# Nanobody design against RecO

The target is the DNA repair protein RecO from Bacillota, possibly a single domain of it: MQTADVKVKAVVTRAVPYNESDMIVTLVGVDRGVLTATAKGCLKPRAKLRYAAEPMNFGDYVLSGRNGRYVITECSQIESFSKITTDIEKYYAASLVLETLQKGSREANPDLFILALKTLDTLAYGEEEADDTVRDFLLGFLDISGNGLDFAHCNVCKCDIDSNAYFKDADGIVCEHCRGLDGILIDNVTRAYLAKQSNTTHPLKIKSNILLADFVYMTTGVRISTHYFTEQL

The starting binder is a nanobody (VHH): EVQLVESGGGLVQAGGSLRLFCAASGFTEEDAFSAWLRQAPGKRREWVALIGMMGTAFYADSVKDRFTISRDNAKNTVSLQMNSLKPEDTAIYFCARYDDAGSLLWGQGTQVTVSS

Co-folded model of the target and the binder:
């Protein structure tokens, strides 16, 4: 029986110990979606593959095997994003990105992959606060999934919204006058923050991003459950 | 207003070279993560090259070693040098970056046609 090499440009989204020297690695490939592979011996000192199992590692991977039973044979690192690990808030934000990338890439999803790379690049090297980067990522994910939301304008009457807004399943974001009988309330502080029209406090940014994650779940089925949402600040 | 405008496309024979340019205006960051993508007739849009904030370049395997993405922050432009062009490189080429709302903003595209 002949195994074929799989070459994939991928990000590590998760890695867990398998035994004293190995890791089971979850990769998301830009053209292949989610793959699981073993990094044999990667925990040994001076291991050739030691960086290949690090979450956030982006590189060219060569896998050996078939039908989802892969071993990593080569990794050529392109970007580690390791600077993120020196800032706890950025680390939690990156964990959200990796979870979303993994859960959103059951099949190949190049648009989400590129958004994830952009977001990790911003977390590592940009000056934006982690919360604002998470907001932008979740808005971007909604957009690439065909569920984009505009918090500045009513989707019904097209007016500028400068007060509370409402989410309605069939209509998206609507103003108070167009809400009708119901809708999920989005208070004006949250609306303005999500519209990028104002800044706010860290707790309110977290609340706003929880709301975005709820919209992600309702529209895509992707449930995000990282420590980012559960940390006290 | 944010805008991206591509230029530099045209007709070229196989083995030739072209340089594409993307002019950005209205963006607050000049060194933002940027991309070149392409769409051939009858095919899905595919990524070609990416450039990160620190200048790290990422290439699709089909163009690696033939194409070079670069950025000129003084001119607020991103360019794509395309060498050793092949007929399969024929496509409309788009530059892209994420806007403030997290949506991928595109230019109108520039046609590249490589004749055999």
């Amino acid at each position: 029986m002949q195994t074929a090499d799989v070459k994939v440009k991928a990000v590590v989204t998760r890695a867990v110990p398998y035994n004293e020297s190995d890791m089971i690695v979850t990769l998301v490939g830009v053209d292949r979606g989610v793959l699981t592979a073993t990094a044999k011996g990667c925990l040994k000192p001076r291991a050739k593959l030691r960086y290949a199992a690090e979450p956030m590692n982006f590189g060219d991977y060569v896998l050996s095997g078939r039908n989802g039973r892969y071993v990593i044979t080569e990794c050529s690192q392109i970007e580690s994003f390791s600077k993120i690990t020196t800032d706890i808030e950025k680390y939690y934000a990156a964990s959200l990105v990796l979870e979303t990338l993994q859960k959103g890439s059951r099949e190949a999803n190049p648009d989400l992959f590129i958004l994830a790379l952009k977001t990790l690049d911003t977390l590592a090297y940009g000056e934006e606060e982690a919360d604002d980067t998470v907001r932008d990522f979740l808005l971007g994910f909604l957009d690439i999934s065909g569920n984009g939301l505009d918090f500045a304008h009513c989707n019904v009457c097209k007016c500028d919204i400068d007060s509370n807004a409402y989410f309605k399943d069939a209509d998206g974001i609507v103003c108070e006058h167009c809400r009708g009988l119901d809708g999920i309330l989005i208070d004006n502080v949250t609306r303005a923050y999500l519209a990028k029209q104002s800044n706010t406090t860290h707790p309110l940014k977290i609340k706003s991003n929880i709301l975005l994650a709820d919209f992600v779940y309702m529209t895509t089925g992707v449930r995000i459950s990282t420590h980012y949402f559960t940390e006290q600040l | 207003e944010v805008q991206l405008v591509e230029s530099g496309g045209g007709l070229v024979q196989a083995g030739g070279s072209l340089r594409l340019f993307c002019a950005a205006s209205g963006f607050t960051e000049e060194d933002a993560f940027s991309a070149w993508l392409r769409q051939a007739p009858g095919k899905r849009r595919e990524w070609v090259a990416l450039i990160g904030m620190m200048g790290t370049a990422f290439y699709a395997d089909s163009v690696k070693d033939r194409f070079t993405i670069s950025r000129d922050n003084a001119k607020n432009t991103v360019s794509l040098q395309m060498n050793s062009l092949k007929p399969e490189d024929t496509a409309i080429y788009f530059c892209a970056r994420y806007d403030d709302a997290g949506s991928l903003l595109w230019g109108q595209g520039t046609q590249v046609t490589v004749s055999s």

The site centres on a helical stretch of RecO where hydrophobic I114, L115 and L117 lie beside charged K118 and D121, followed by Y125. The nanobody covers it with its three CDR loops and part of its framework, and also reaches RecO K9, F58 and K196. Numbering is sequential along each chain, with no antibody scheme applied.

All structures and binding outcomes here are predictions, with no measured affinities behind them. Each mutant carries one edit to the nanobody and is compared with the parent sequence, meaning the best design up to that point.

## G102R

With G102R installed, the nanobody is predicted to be an inferior binder. In CDR3, G102 only grazes RecO L115, D136, G140 and K196. The arginine brushes D136 and K196 without forming a salt bridge, so it seems to add bulk and charge for no return. The parent sequence is unchanged.

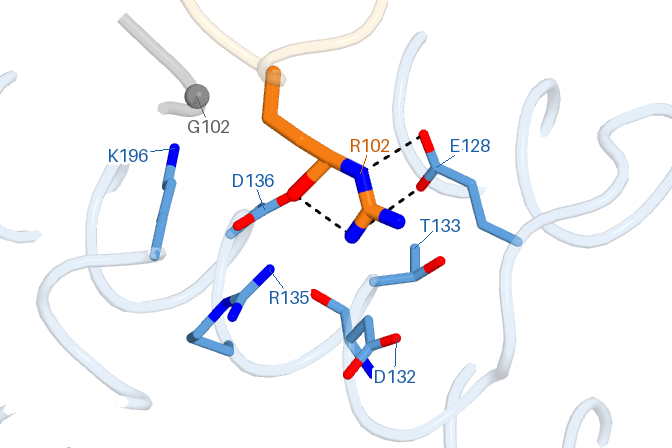
G102R near RecO D136 and K196, with the old binder laid onto the new pose, the old residue in gray, the new one in orange and the target's residues in blue. In every panel, a dashed line is a polar contact in that particular model; a bond that most other predictions lack is treated as absent in the text.

## M53R

If the binder takes on M53R, its engagement with RecO will likely be severely impaired. M53, in CDR2, lies against RecO D121, Y125 and G126, and its backbone hydrogen-bonds to D121. Arginine keeps that bond and adds salt bridges to D121 and E128, but leaves Y125. The contacts alone do not explain so large a drop. The edit is discarded.

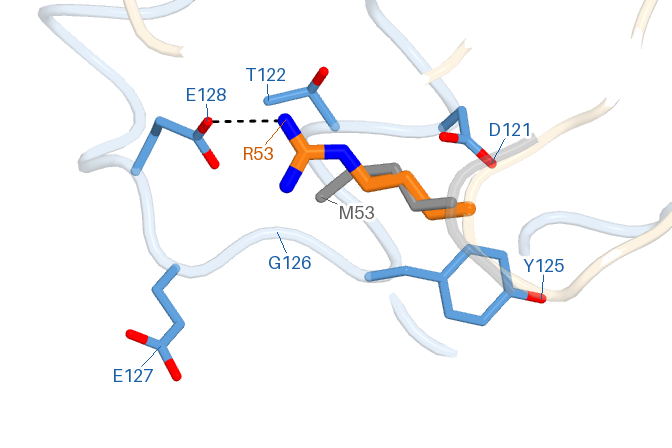
M53R beside RecO D121, Y125, G126 and E128.

## M54W

For the M54W mutant, the computed strength of binding shrinks sharply. M54, also in CDR2, rests on RecO Y125. With tryptophan, the complex cannot be modelled reliably, so there are no new contacts to interpret. The rigid double ring may fit poorly where a flexible chain can adapt. Methionine stays.

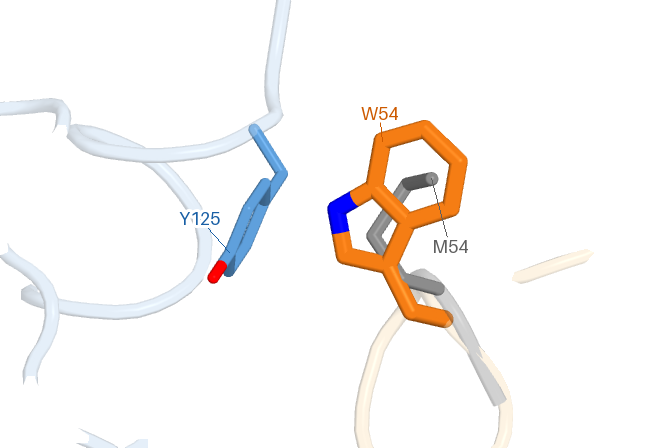
M54W with RecO Y125.

## G52R

Modelling suggests that, upon G52R, the binder loses much of its affinity. G52, in CDR2, makes only glancing contact with RecO D121. Although arginine could in principle pair with that acid, the mutant has no trustworthy placement on the target, and the cause remains uncertain. The edit is not kept.

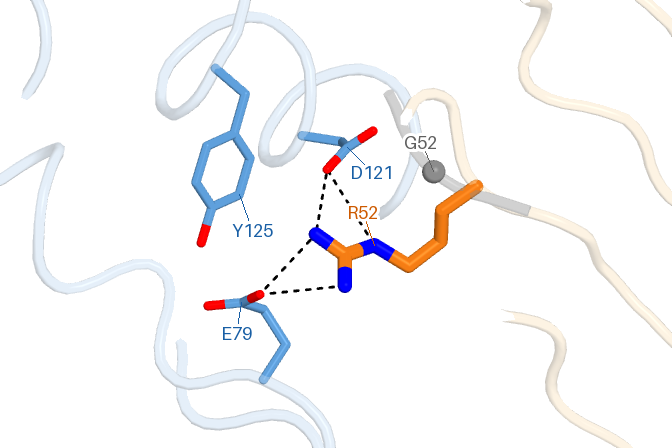
G52R with RecO E79, D121 and Y125.

## Y98D

The Y98D mutant's predicted grip on RecO is far tighter than before. In CDR3, Y98 packs against RecO I114, L115 and K118 and hydrogen-bonds to the L115 backbone. The much shorter aspartate retains only K118, with which it now forms a salt bridge.

The binder also shifts its pose. Its F33 and A35 come onto RecO I114 and its L37 onto P110, while its L50 draws back from I114. Binder E29 no longer sits close to the like-charged E128 of RecO. The gain probably reflects both the new charge pair and this reseating, which cannot be separated here. Y98D becomes the parent sequence.

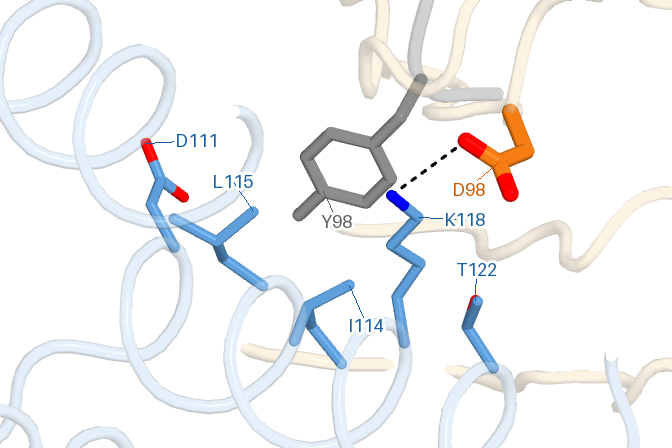
Y98D beside RecO I114, L115 and K118.

## M53R, revisited

With M53R installed in the new parent sequence, the nanobody is expected to be an equivalent binder. Arginine again keeps the backbone bond to RecO D121 and gives up Y125. This time it packs on T122 as well as D121 and G126, and its only salt bridge is to E128. The same edit can evidently carry very different costs in different backgrounds. M53 is retained.

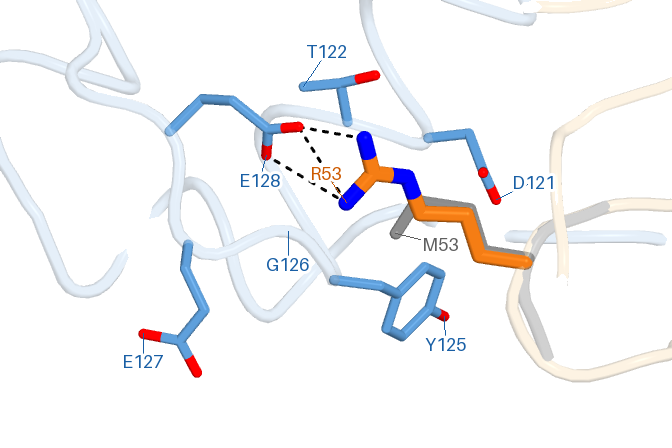
M53R beside RecO D121, T122, Y125 and E128.

## M54R

If the binder takes on M54R, its engagement will likely be preserved. Like methionine, arginine lies against RecO Y125, and it adds a hydrogen bond to that tyrosine and a salt bridge to E79. These bonds may only repay the cost of stripping water from charged groups. Flexibility could explain why arginine fares better than tryptophan, though the two have different parent sequences. The edit is not carried forward.

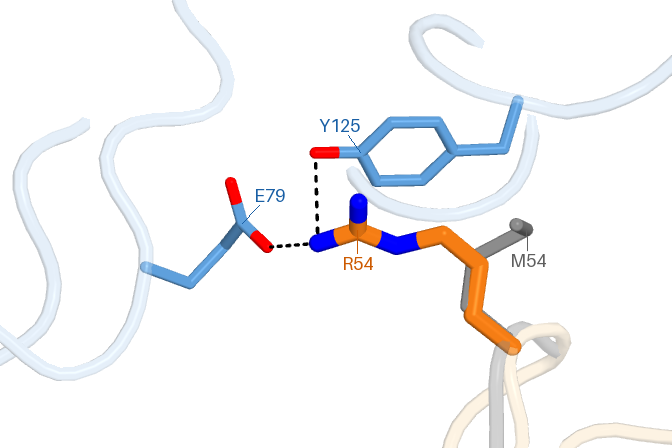
M54R with RecO E79 and Y125.

## G102P

For the G102P mutant, predicted binding weakens greatly. In the current pose, the backbone of G102 hydrogen-bonds to RecO K118. Proline loses this bond and rests on L139 instead. Binder A35, L37 and R45 lose their packing on RecO I114, P110 and D111, respectively, while binder L50 returns to I114 and the D100 backbone bonds to K196. Proline's constrained backbone probably reshapes CDR3 and undoes part of the reseating. Glycine stays.

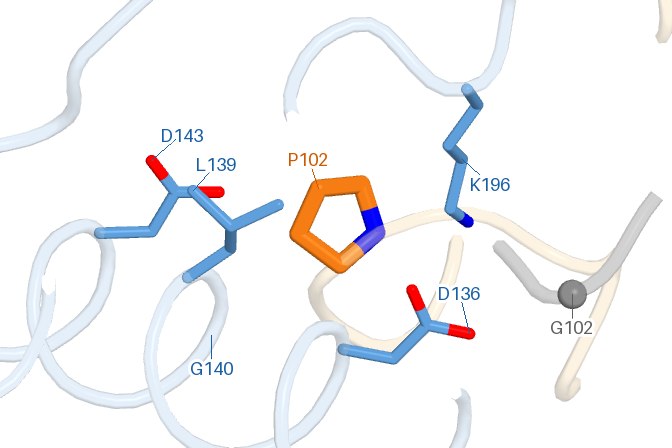
G102P near RecO D136, L139 and K196, with the old binder laid onto the new pose.

## F33M

Modelling suggests that, upon F33M, the binder suffers a large loss of affinity. F33, in CDR1, sits at the heart of the site against RecO I114, L117, K118 and D121. The methionine mutant yields no dependable pose. Since methionine is also hydrophobic, the ring's flat, rigid shape probably matters. The edit is dropped.

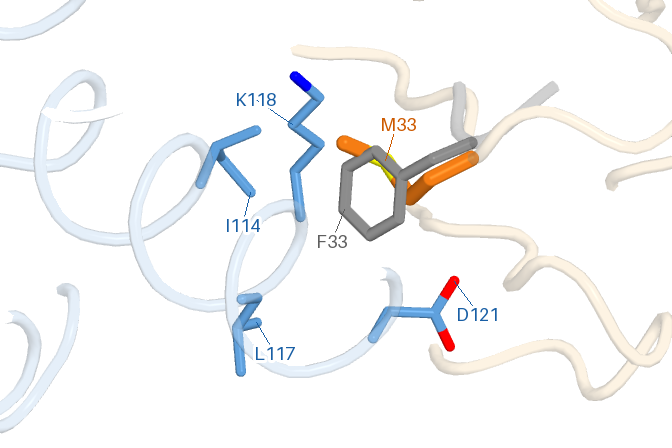
F33M with RecO I114, L117, K118 and D121.

## G52F

The G52F mutant's modelled grip is tighter than before. Where glycine merely skims RecO D121, phenylalanine packs against F58, E79, F81, L117 and D121 of the target. Binder L37 loses a contact with RecO I114. The ring appears to fill a vacant, partly aromatic space, which would suit it better than the charged arginine tried in the starting design. G52F joins Y98D in the parent sequence.

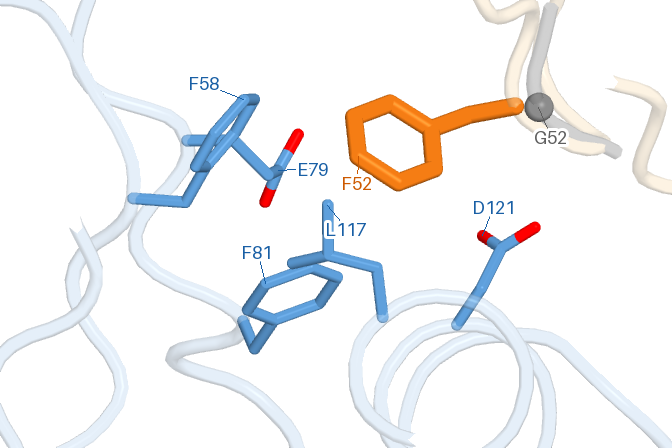
G52F among RecO F58, E79, F81, L117 and D121.

## L104Y

With L104Y installed, the nanobody is predicted to be a markedly inferior binder. L104, in CDR3, contacts RecO I114 and L115. Tyrosine keeps L115 but trades I114 for K118, and binder A35 and W106 also come away from I114. The larger ring seems to break up the hydrophobic cluster around that isoleucine. Leucine is retained.

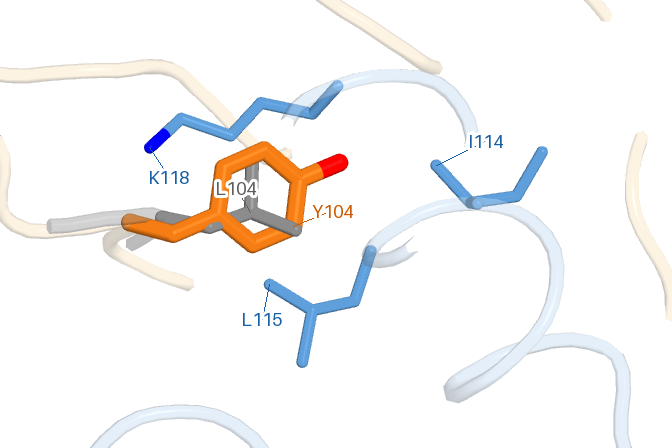
L104Y beside RecO I114, L115 and K118.

## G102N

If the binder takes on G102N, its engagement will likely be unchanged. Asparagine keeps glycine's backbone bond to RecO K118, and also touches and hydrogen-bonds to E128, to no net benefit. Set beside arginine and proline, this suggests that the position accepts a modest side chain that leaves the loop's shape intact. The parent sequence keeps glycine.

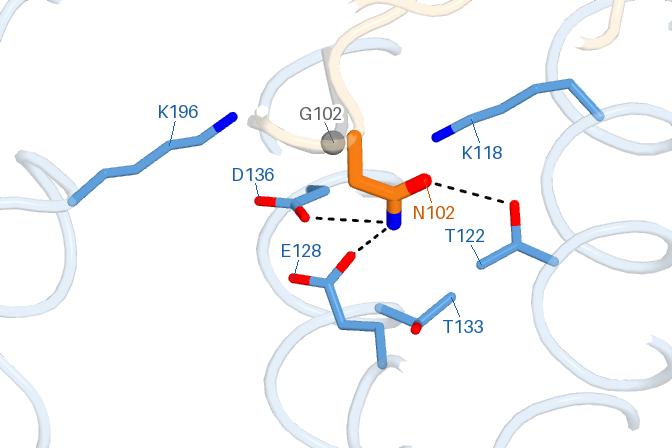
G102N near RecO K118 and E128.

## S103K

For the S103K mutant, the computed strength of binding holds steady. S103, in CDR3, hydrogen-bonds to RecO K196. Lysine loses that bond and only brushes K118, D143 and K196, while binder L37 regains contact with RecO I114. Either the serine's bond contributes little or the regained packing offsets its loss. The edit is not adopted.

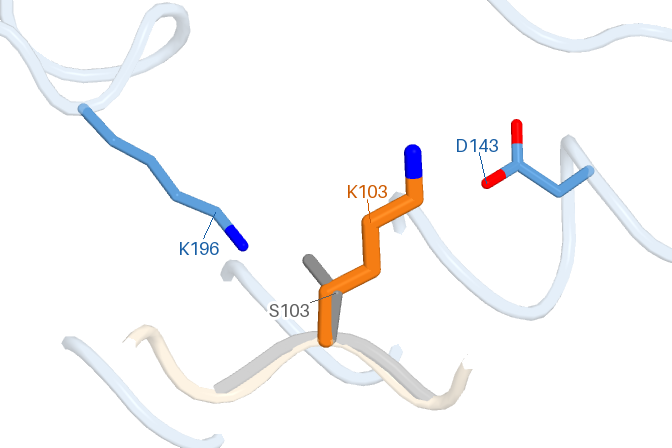
S103K near RecO D143 and K196.

## F33Q

Modelling suggests that, upon F33Q, the binder loses much of its affinity. Polar glutamine replaces the ring that covers RecO I114, L117, K118 and D121, and, as with methionine, no reliable pose emerges. Both results point to a need for a broad, rigid face against this helix. F33 stays.

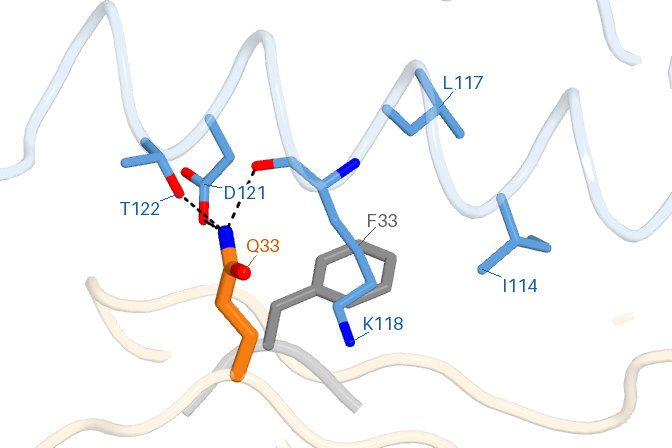
F33Q with RecO I114, L117, K118 and D121.

## F58I

The F58I mutant's predicted grip is no tighter or looser than before. The binder's F58, in CDR2, lies against RecO's own F58 and Q77. Isoleucine contacts RecO K9 and I78 instead, and binder F52 loses touch with RecO E79. One set of packing contacts appears to stand in for another, so a ring seems dispensable here. The parent sequence is unchanged.

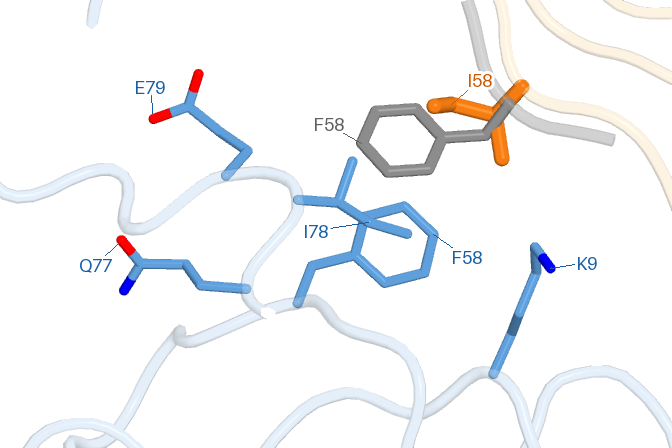
Binder edit F58I near RecO K9, F58, Q77 and I78.

## L50Y

With L50Y installed, the nanobody is expected to be a far inferior binder. L50, in CDR2, has only light contact with RecO F58, I114 and L117. Tyrosine presses on I114 and L117, but binder L37 and R45 lose their packing on RecO P110 and D111. The added bulk may prop the framework away from the helix. The edit is discarded.

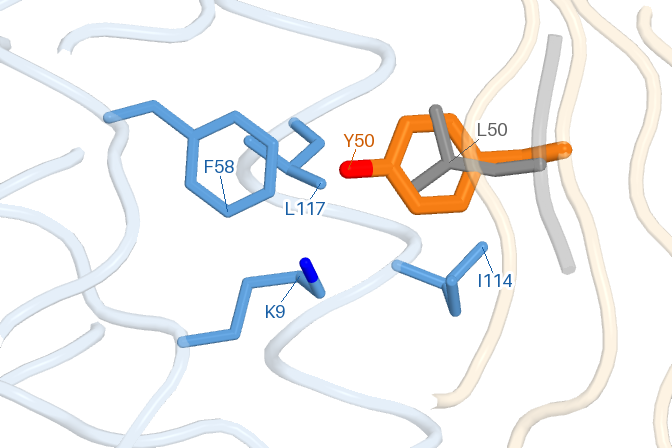
L50Y near RecO F58, I114 and L117.

## Final design

The best design carries Y98D and G52F, and is predicted to bind far more strongly than the starting nanobody, with a confidently modelled interface: EVQLVESGGGLVQAGGSLRLFCAASGFTEEDAFSAWLRQAPGKRREWVALIFMMGTAFYADSVKDRFTISRDNAKNTVSLQMNSLKPEDTAIYFCARDDDAGSLLWGQGTQVTVSS

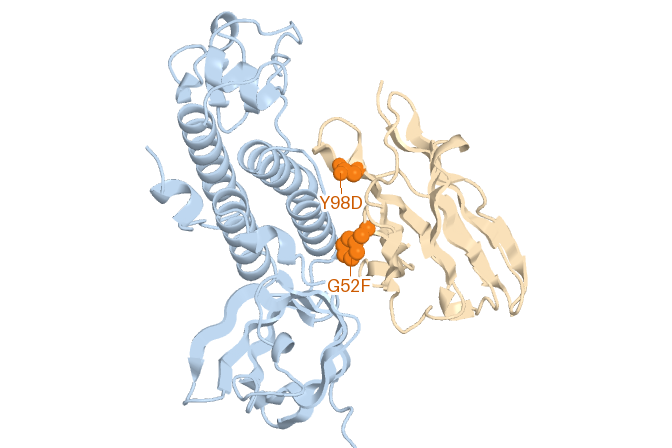
The whole final complex, with RecO in pale blue, the binder in pale orange and the side chains changed by G52F and Y98D as orange spheres.

## What RecO wants from a binder

The predictions favor close hydrophobic packing around RecO I114 and L117, with an acidic partner for K118. On the binder, that means phenylalanine at 33 against the helix, phenylalanine at 52 reaching RecO F58 and F81, aspartate at 98 and leucine at 104. In the favored pose the framework contributes too: W47 and W106 meet RecO I114, L37 meets P110, and R44, R45 and D61 form salt bridges with E107, D111 and K9, respectively.

The models allow some latitude at binder positions 53, 54, 58, 102 and 103, although arginine at 53 is tolerated only once Y98D is present. Extra polar bonds at these positions bring no predicted gain.

The predictions argue against replacing the ring at 33, against tyrosine at 50 or 104, and against proline at 102. In the starting background they also disfavor arginine at 52 or 102 and tryptophan at 54. Added bulk is favored where it fills empty space and leaves the rest of the binder seated on the helix.